Engineer: The surface this nanobody covers is a mostly helical patch on a bacterial antibiotic biosynthesis monooxygenase, where hydrophobic side chains lie among aspartates and lysines.

The target is: MIARRWHGIVPKDKADAYLKLMLDVAIPDYRSVAGNRGAWCLRRAEGDVVHFEMLTFWDNLDVIEGFAGTPVDAAKYYDFDDDFLIEKEAHVLHFEVNGTL

The starting binder is: QVQLQESGGGLVQPGGSLRLSCAASGFTFSDFVMSWVRQAPGEGREWVSFIFEEGDDTYYADSVKGRFTIARDNVKNTLYLLMDSLKSDDTAVYYCAKLPSPDGRIGKTYWGQGTQVTVSS

Backbone model:
Amino acid sequence: MIARRWHGIVPKDKADAYLKLMLDVAIPDYRSVAGNRGAWCLRRAEGDVVHFEMLTFWDNLDVIEGFAGTPVDAAKYYDFDDDFLIEKEAHVLHFEVNGTL
Amino acid sequence: QVQLQESGGGLVQPGGSLRLSCAASGFTFSDFVMSWVRQAPGEGREWVSFIFEEGDDTYYADSVKGRFTIARDNVKNTLYLLMDSLKSDDTAVYYCAKLPSPDGRIGKTYWGQGTQVTVSS
Repeated sequence: MIARRWHGIVPKDKADAYLKLMLDVAIPDYRSVAGNRGAWCLRRAEGDVVHFEMLTFWDNLDVIEGFAGTPVDAAKYYDFDDDFLIEKEAHVLHFEVNGTL
Repeated sequence: QVQLQESGGGLVQPGGSLRLSCAASGFTFSDFVMSWVRQAPGEGREWVSFIFEEGDDTYYADSVKGRFTIARDNVKNTLYLLMDSLKSDDTAVYYCAKLPSPDGRIGKTYWGQGTQVTVSS
């Protein structure tokens, strides 16, 4: 099982709207992909910004490559992200998942 | 097939009002976040407002907050933008946008044809 971790930063005054978009748009979108095992939106306030992490779980890298293309660590963005994100990171991190629930 | 058709644009004086409408078809309208997006000549797109599925949550860009009101009618499959206190800076093509749906891949935004709003004295 592979975890994919995306990170972004939004201004504090846009953070609640961005969370709602992540929950109502991004999470269902990830969950609809065959081989997705879970999707969470994490956030952390830091001064005038809020950090967002989309933590998603997948059967394997082949499933991820199916939607992310090559290179598999390329970040994917919605058209509306330009009005929320302070910066658009080019890459995401992948992790081998070890442990039990 | 997703179809979005905007109407209600036109020429108005500063301080005037307009109501934009978007007729939606080819999808279950109530399942999706909807938005109004505008583009002035030579400018990038600006996401003016979002309305969530039930219509009880909304978001406005700071540039329009307090002047514009987004609304949806999930029975008539229609999205609205009520624009008050219009300024010359509001001159743009206004697009109805359907935000991505689950489709087995990271989804795509669908756009209407746009309706022109011109604010000029």

How do they meet?

Analyst: The binder's CDRs lie along a helical stretch of the target from Ala17 to Ser32. CDR and framework residues also cover the target's loop from Tyr78 to Phe80 and the helical Asp83 and Phe84 beyond it. Every structure and every effect on binding here is a computer prediction, not a measurement. Residues are numbered sequentially along each chain, without an antibody scheme, and each variant is compared with the template, the best design so far.

Engineer: What does R105F in CDR3 do?

Analyst: It is predicted to weaken binding. Arg105 only grazes the target's Asp29, so direct contact explains little, and the variant cannot be placed reliably. A positive charge may suit this acidic neighborhood better than an aromatic ring.

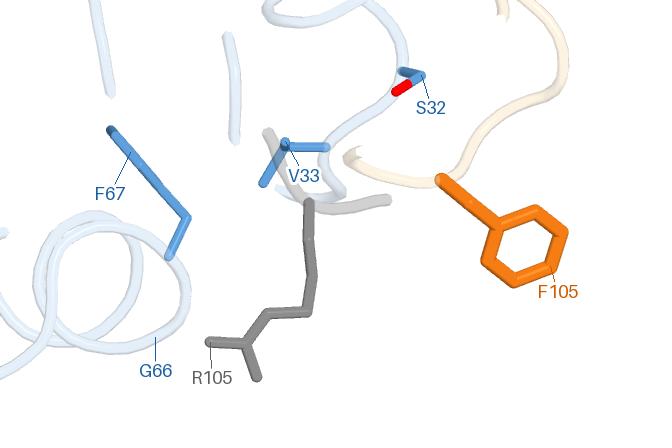
R105F laid onto the template's pose, with the old side chain gray, the new one orange, and target Ser32, Val33, Gly66 and Phe67 blue. These views use one predicted model apiece and draw its polar contacts as dashes; some don't hold up in repeat predictions, and the text doesn't count them.

Engineer: And L99V, in the same loop?

Analyst: That is a large predicted loss. Leu99 rests against the target's Val25 and Phe80, and with valine no dependable binding pose emerges. Valine is still hydrophobic, but it is shorter and branches next to the backbone, so it probably cannot fill the same space.

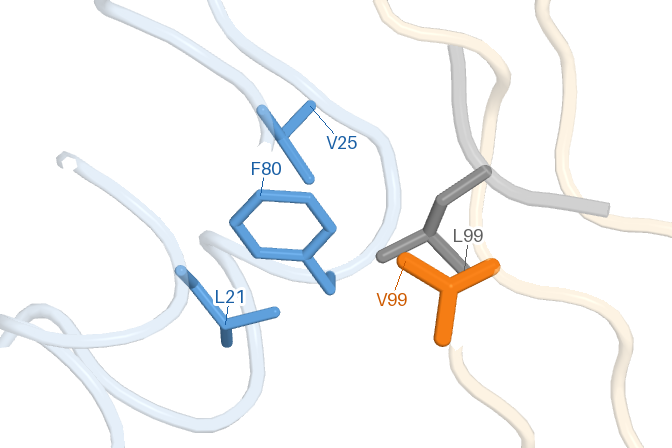
L99V with target Leu21, Val25 and Phe80.

Engineer: What about V33L in the binder's CDR1?

Analyst: It is expected to reduce affinity sharply. The binder's Val33 sits against the target's Val25. The variant's placement is uncertain, but the longer leucine may crowd a spot that valine already fills.

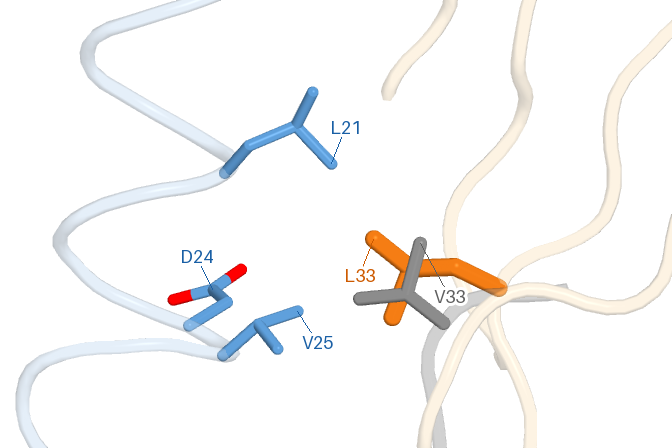
V33L with target Leu21, Asp24 and Val25.

Engineer: How does P100W in CDR3 fare?

Analyst: Binding is predicted to weaken greatly. Pro100 nestles against the target's Val25 and Tyr78, while tryptophan yields no trustworthy complex. Proline is compact and restrains the backbone, so a bulky indole could upset both the fit and the loop's shape.

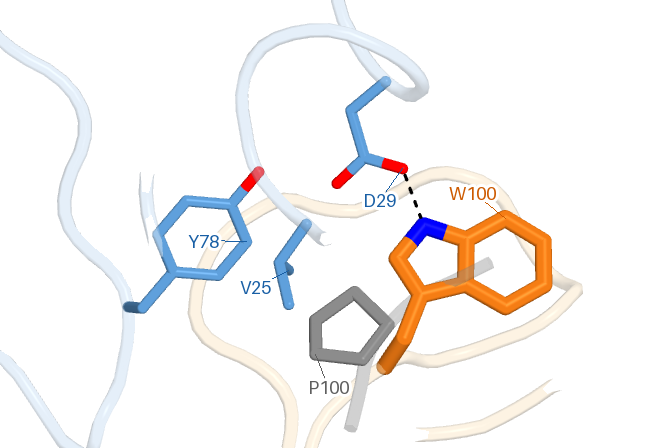
P100W with target Val25, Asp29 and Tyr78.

Engineer: And G104P, further along CDR3?

Analyst: A heavy predicted loss. The backbone of Gly104 hydrogen-bonds to the target's Ser32. Proline lacks an amide hydrogen and cannot adopt many of glycine's backbone angles, so it may prevent that bond, though the variant's geometry is too uncertain to tell.

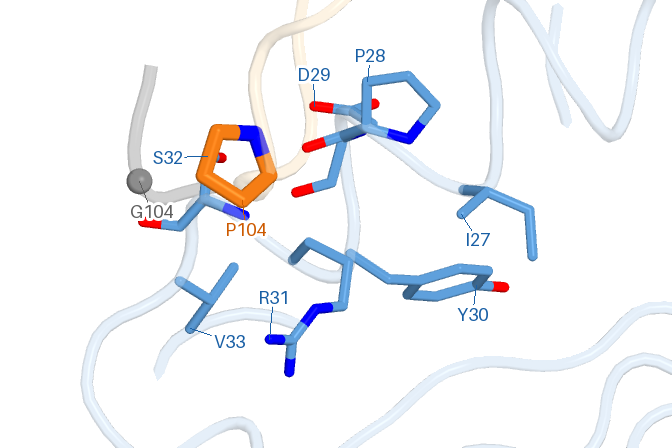
G104P laid onto the template's pose, with target Ile27 through Val33.

Engineer: Back at position 99, what does L99I do?

Analyst: It is expected to reduce affinity severely, and no reliable arrangement replaces leucine's packing against the target's Val25 and Phe80. Isoleucine matches leucine in size but branches early, as valine does. Together, these variants suggest that the site depends on leucine's shape.

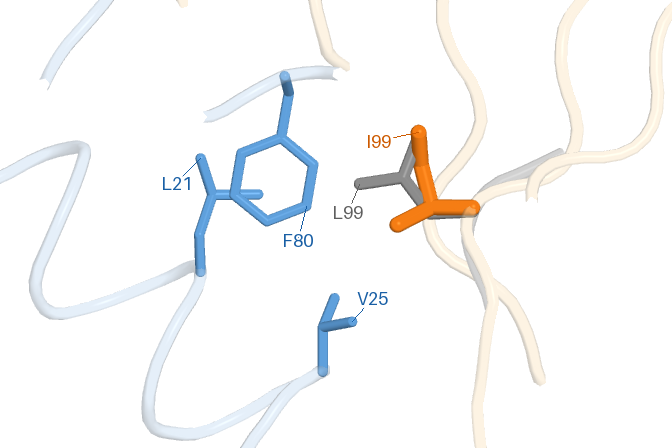
L99I with target Leu21, Val25 and Phe80.

Engineer: What happens with Y59M in CDR2?

Analyst: The prediction is much weaker binding. Tyr59 lies against the target's Ala17 and Phe84, whereas the methionine variant has no clear pose. A flexible chain is probably a poor substitute for a flat, rigid ring here.

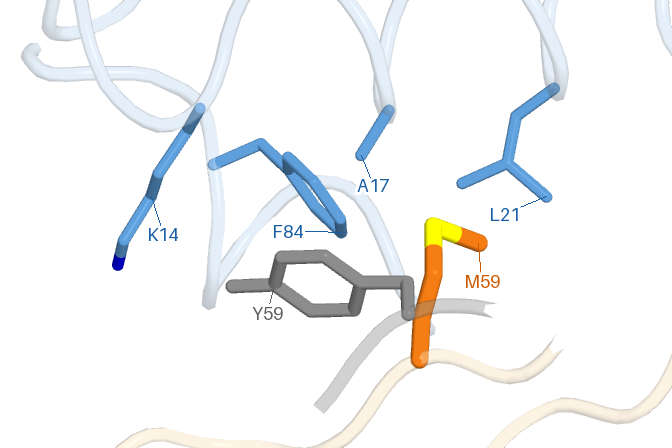
Y59M with target Lys14, Ala17, Leu21 and Phe84.

Engineer: And I106S in CDR3?

Analyst: It brings a large predicted loss. Ile106 presses against the target's Asp29, Tyr30 and Phe67. The variant cannot be positioned with confidence, but a small, polar serine would presumably give up the hydrophobic packing against those rings.

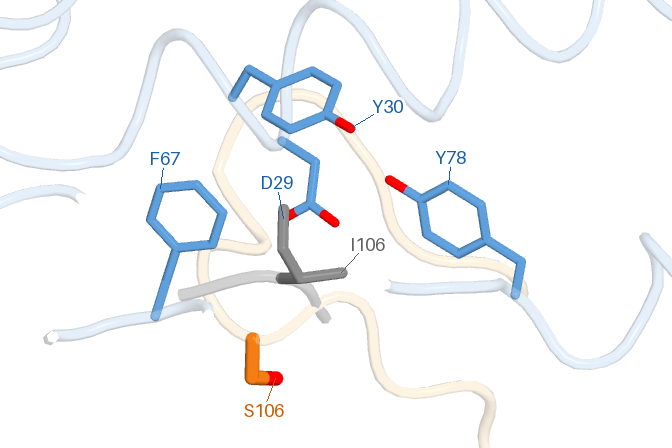
I106S laid onto the template's pose, with target Asp29, Tyr30, Phe67 and Tyr78.

Engineer: What about P102A, also in CDR3?

Analyst: It is predicted to strengthen binding, and this variant replaces the starting design as the template. Pro102 leans on the target's Pro28, and so does Ala102, so the contacts do not explain the gain. Alanine may let the loop settle more comfortably while keeping a small hydrophobic contact.

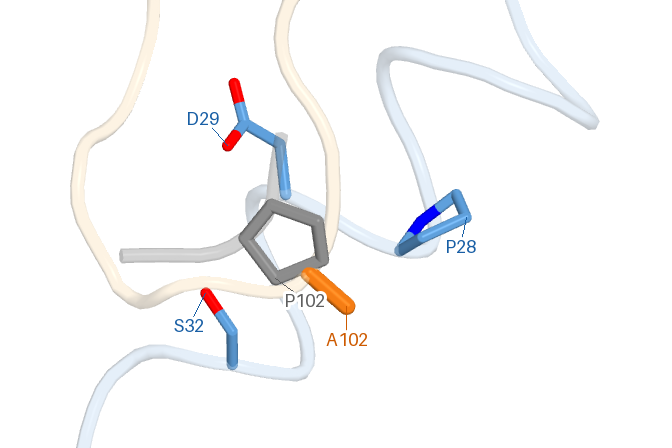
P102A with target Pro28, Asp29 and Ser32.

Engineer: With Ala102 in place, what does I106G do?

Analyst: Affinity is expected to fall steeply. In this template, Ile106 touches the target's Asp29, Tyr30, Val33 and Phe67. Glycine removes the side chain, and no convincing complex remains. As with serine, the likely cause is missing hydrophobic bulk.

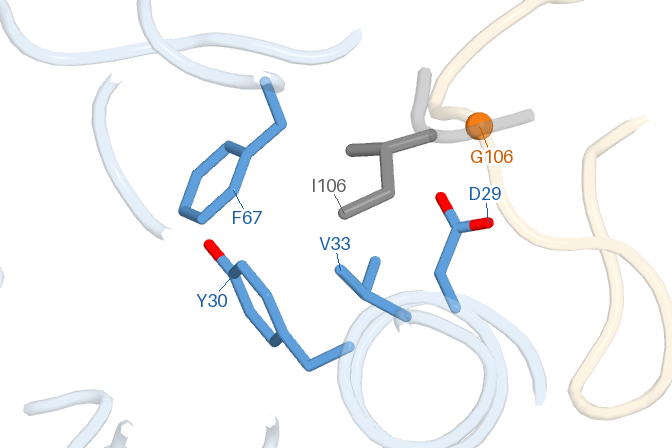
I106G laid onto the template's pose, with target Asp29, Tyr30, Val33 and Phe67.

Engineer: How about E53I in CDR2?

Analyst: That is a predicted gain, and it joins P102A in the template. Glu53 holds a negative charge against the target's negative Asp24. Ile53 keeps the packing without the charge, and its backbone hydrogen-bonds to Asp24, so relief of repulsion is a plausible reason.

Other contacts shift too. The binder's Val33 now reaches the target's Asp24, its Phe52 trades Asp24 for the target's Ala17, and its Ala102 gains a backbone hydrogen bond to the target's Asp29.

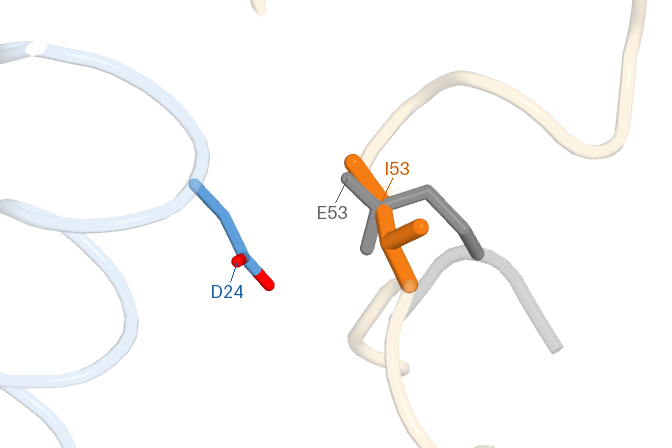
E53I with target Asp24.

Engineer: And D57W, in the same loop?

Analyst: Predicted binding is essentially unchanged, so the template keeps Asp57. The aspartate forms a salt bridge with the target's Lys20, while tryptophan spreads across the target's Asp16, Ala17 and Lys20. Elsewhere, the binder's Arg45 gains a salt bridge to the target's Asp79, Phe52 swaps Ala17 back for Asp24, and Ala102 loses its bond to Asp29. These gains and losses seem to cancel.

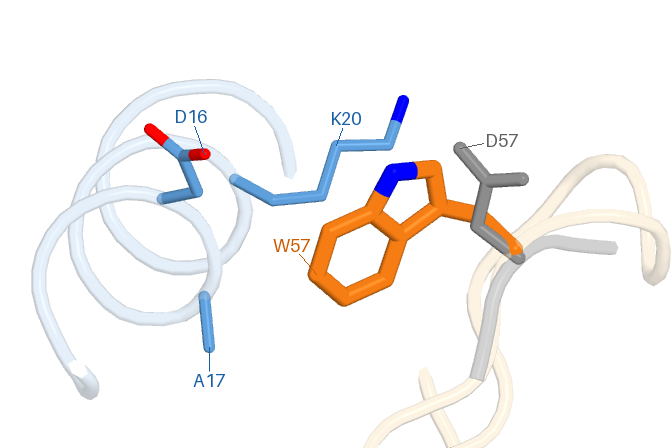
D57W with target Asp16, Ala17 and Lys20.

Engineer: What does S101F do in CDR3?

Analyst: It is expected to reduce affinity. Ser101 hydrogen-bonds to the backbone of the target's Asp24. Phenylalanine exchanges that for packing against the target's Pro28, and the binder's Phe52 loses touch with Ala17. The ring may be too bulky to let the loop sit well against the helix.

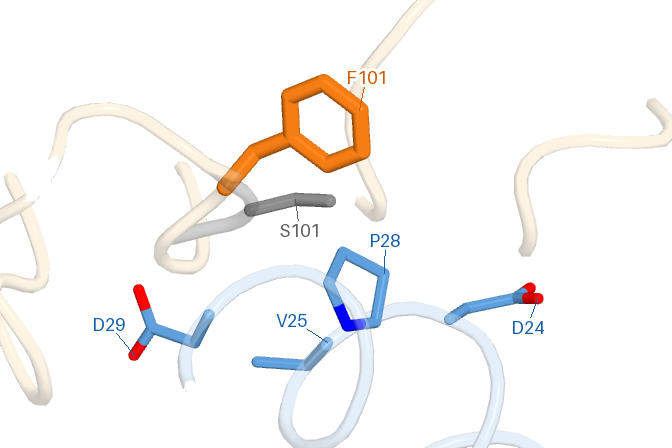
S101F with target Asp24, Val25, Pro28 and Asp29.

Engineer: And I53R, back in CDR2?

Analyst: It is predicted to weaken binding drastically. Ile53 has packing and a backbone hydrogen bond with the target's Asp24, while the arginine variant finds no credible pose. Opposite charges might look attractive, so charge pairing alone cannot explain this position. Glutamate and arginine both trail isoleucine, which suggests a preference for a compact, uncharged side chain.

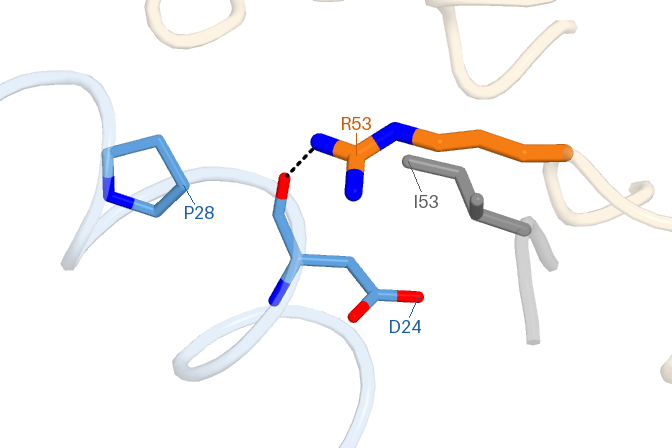
I53R with target Asp24 and Pro28.

Engineer: What about S101G in CDR3?

Analyst: It is expected to enhance affinity, and the template takes it up. Serine's hydrogen bond to the target's Asp24 disappears, and Gly101 only brushes the target's Val25, Pro28, Asp29 and Ser32. The binder also loses the contact of Phe52 with Ala17 and the bond from Ala102 to Asp29. However, its Asp103 is no longer close to the like-charged Asp29. Less repulsion and a better-seated loop may outweigh the losses, and a preference for little bulk also fits the phenylalanine result.

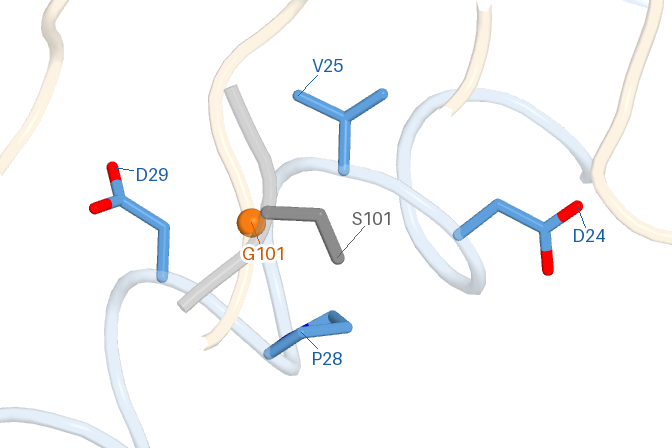
S101G with target Asp24, Val25, Pro28 and Asp29.

Engineer: How does F50V in CDR2 fare?

Analyst: It is a predicted loss, so Phe50 stays. Its ring fits against the target's Leu21, Phe80 and Phe84, whereas valine scarcely reaches Leu21. The binder's Ile53 also loses its backbone bond to Asp24. Valine appears too small to cover this hydrophobic cluster.

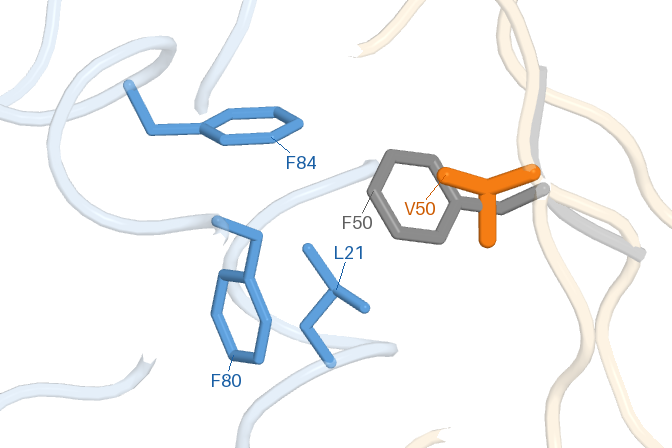
F50V with target Leu21, Phe80 and Phe84.

Engineer: Which design comes out best overall?

Analyst: The one carrying E53I, S101G and P102A. It is predicted to bind far more strongly than the start, and its interface is modelled with confidence.

Its sequence is: QVQLQESGGGLVQPGGSLRLSCAASGFTFSDFVMSWVRQAPGEGREWVSFIFIEGDDTYYADSVKGRFTIARDNVKNTLYLLMDSLKSDDTAVYYCAKLPGADGRIGKTYWGQGTQVTVSS

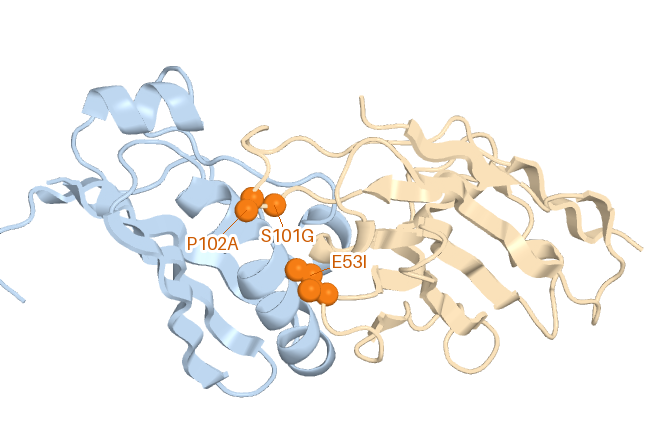
The whole final complex, with the target pale blue, the binder pale orange, and the side chains changed by E53I, S101G and P102A as orange spheres.

Engineer: So what does this target want from a binder?

Analyst: The predictions favor closely fitted hydrophobic side chains. The binder's aromatic Phe50 and Tyr59 cover the target's Ala17, Leu21, Phe80 and Phe84 between them. The binder's Val33, Leu99 and Pro100 gather around the target's Val25, and its Ile106 supplies bulk against the target's Val33 and Phe67. Shrinking binder positions 50 or 106, enlarging 33 or 100, branching early at 99 and replacing the ring at 59 with methionine are all disfavored.

Along the target's Asp24 to Ser32, the predictions favor uncharged isoleucine at binder position 53, small residues at 101 and 102, glycine over proline at 104, and arginine over phenylalanine at 105. They argue against a long charged side chain of either sign at 53 and a bulky ring at 101. Position 57 is more tolerant, accepting either a salt bridge or aromatic packing at the target's Lys20. The framework's Arg45, Trp47 and Trp111 complete the modelled interface around the target's Asp79, though no variant tests them.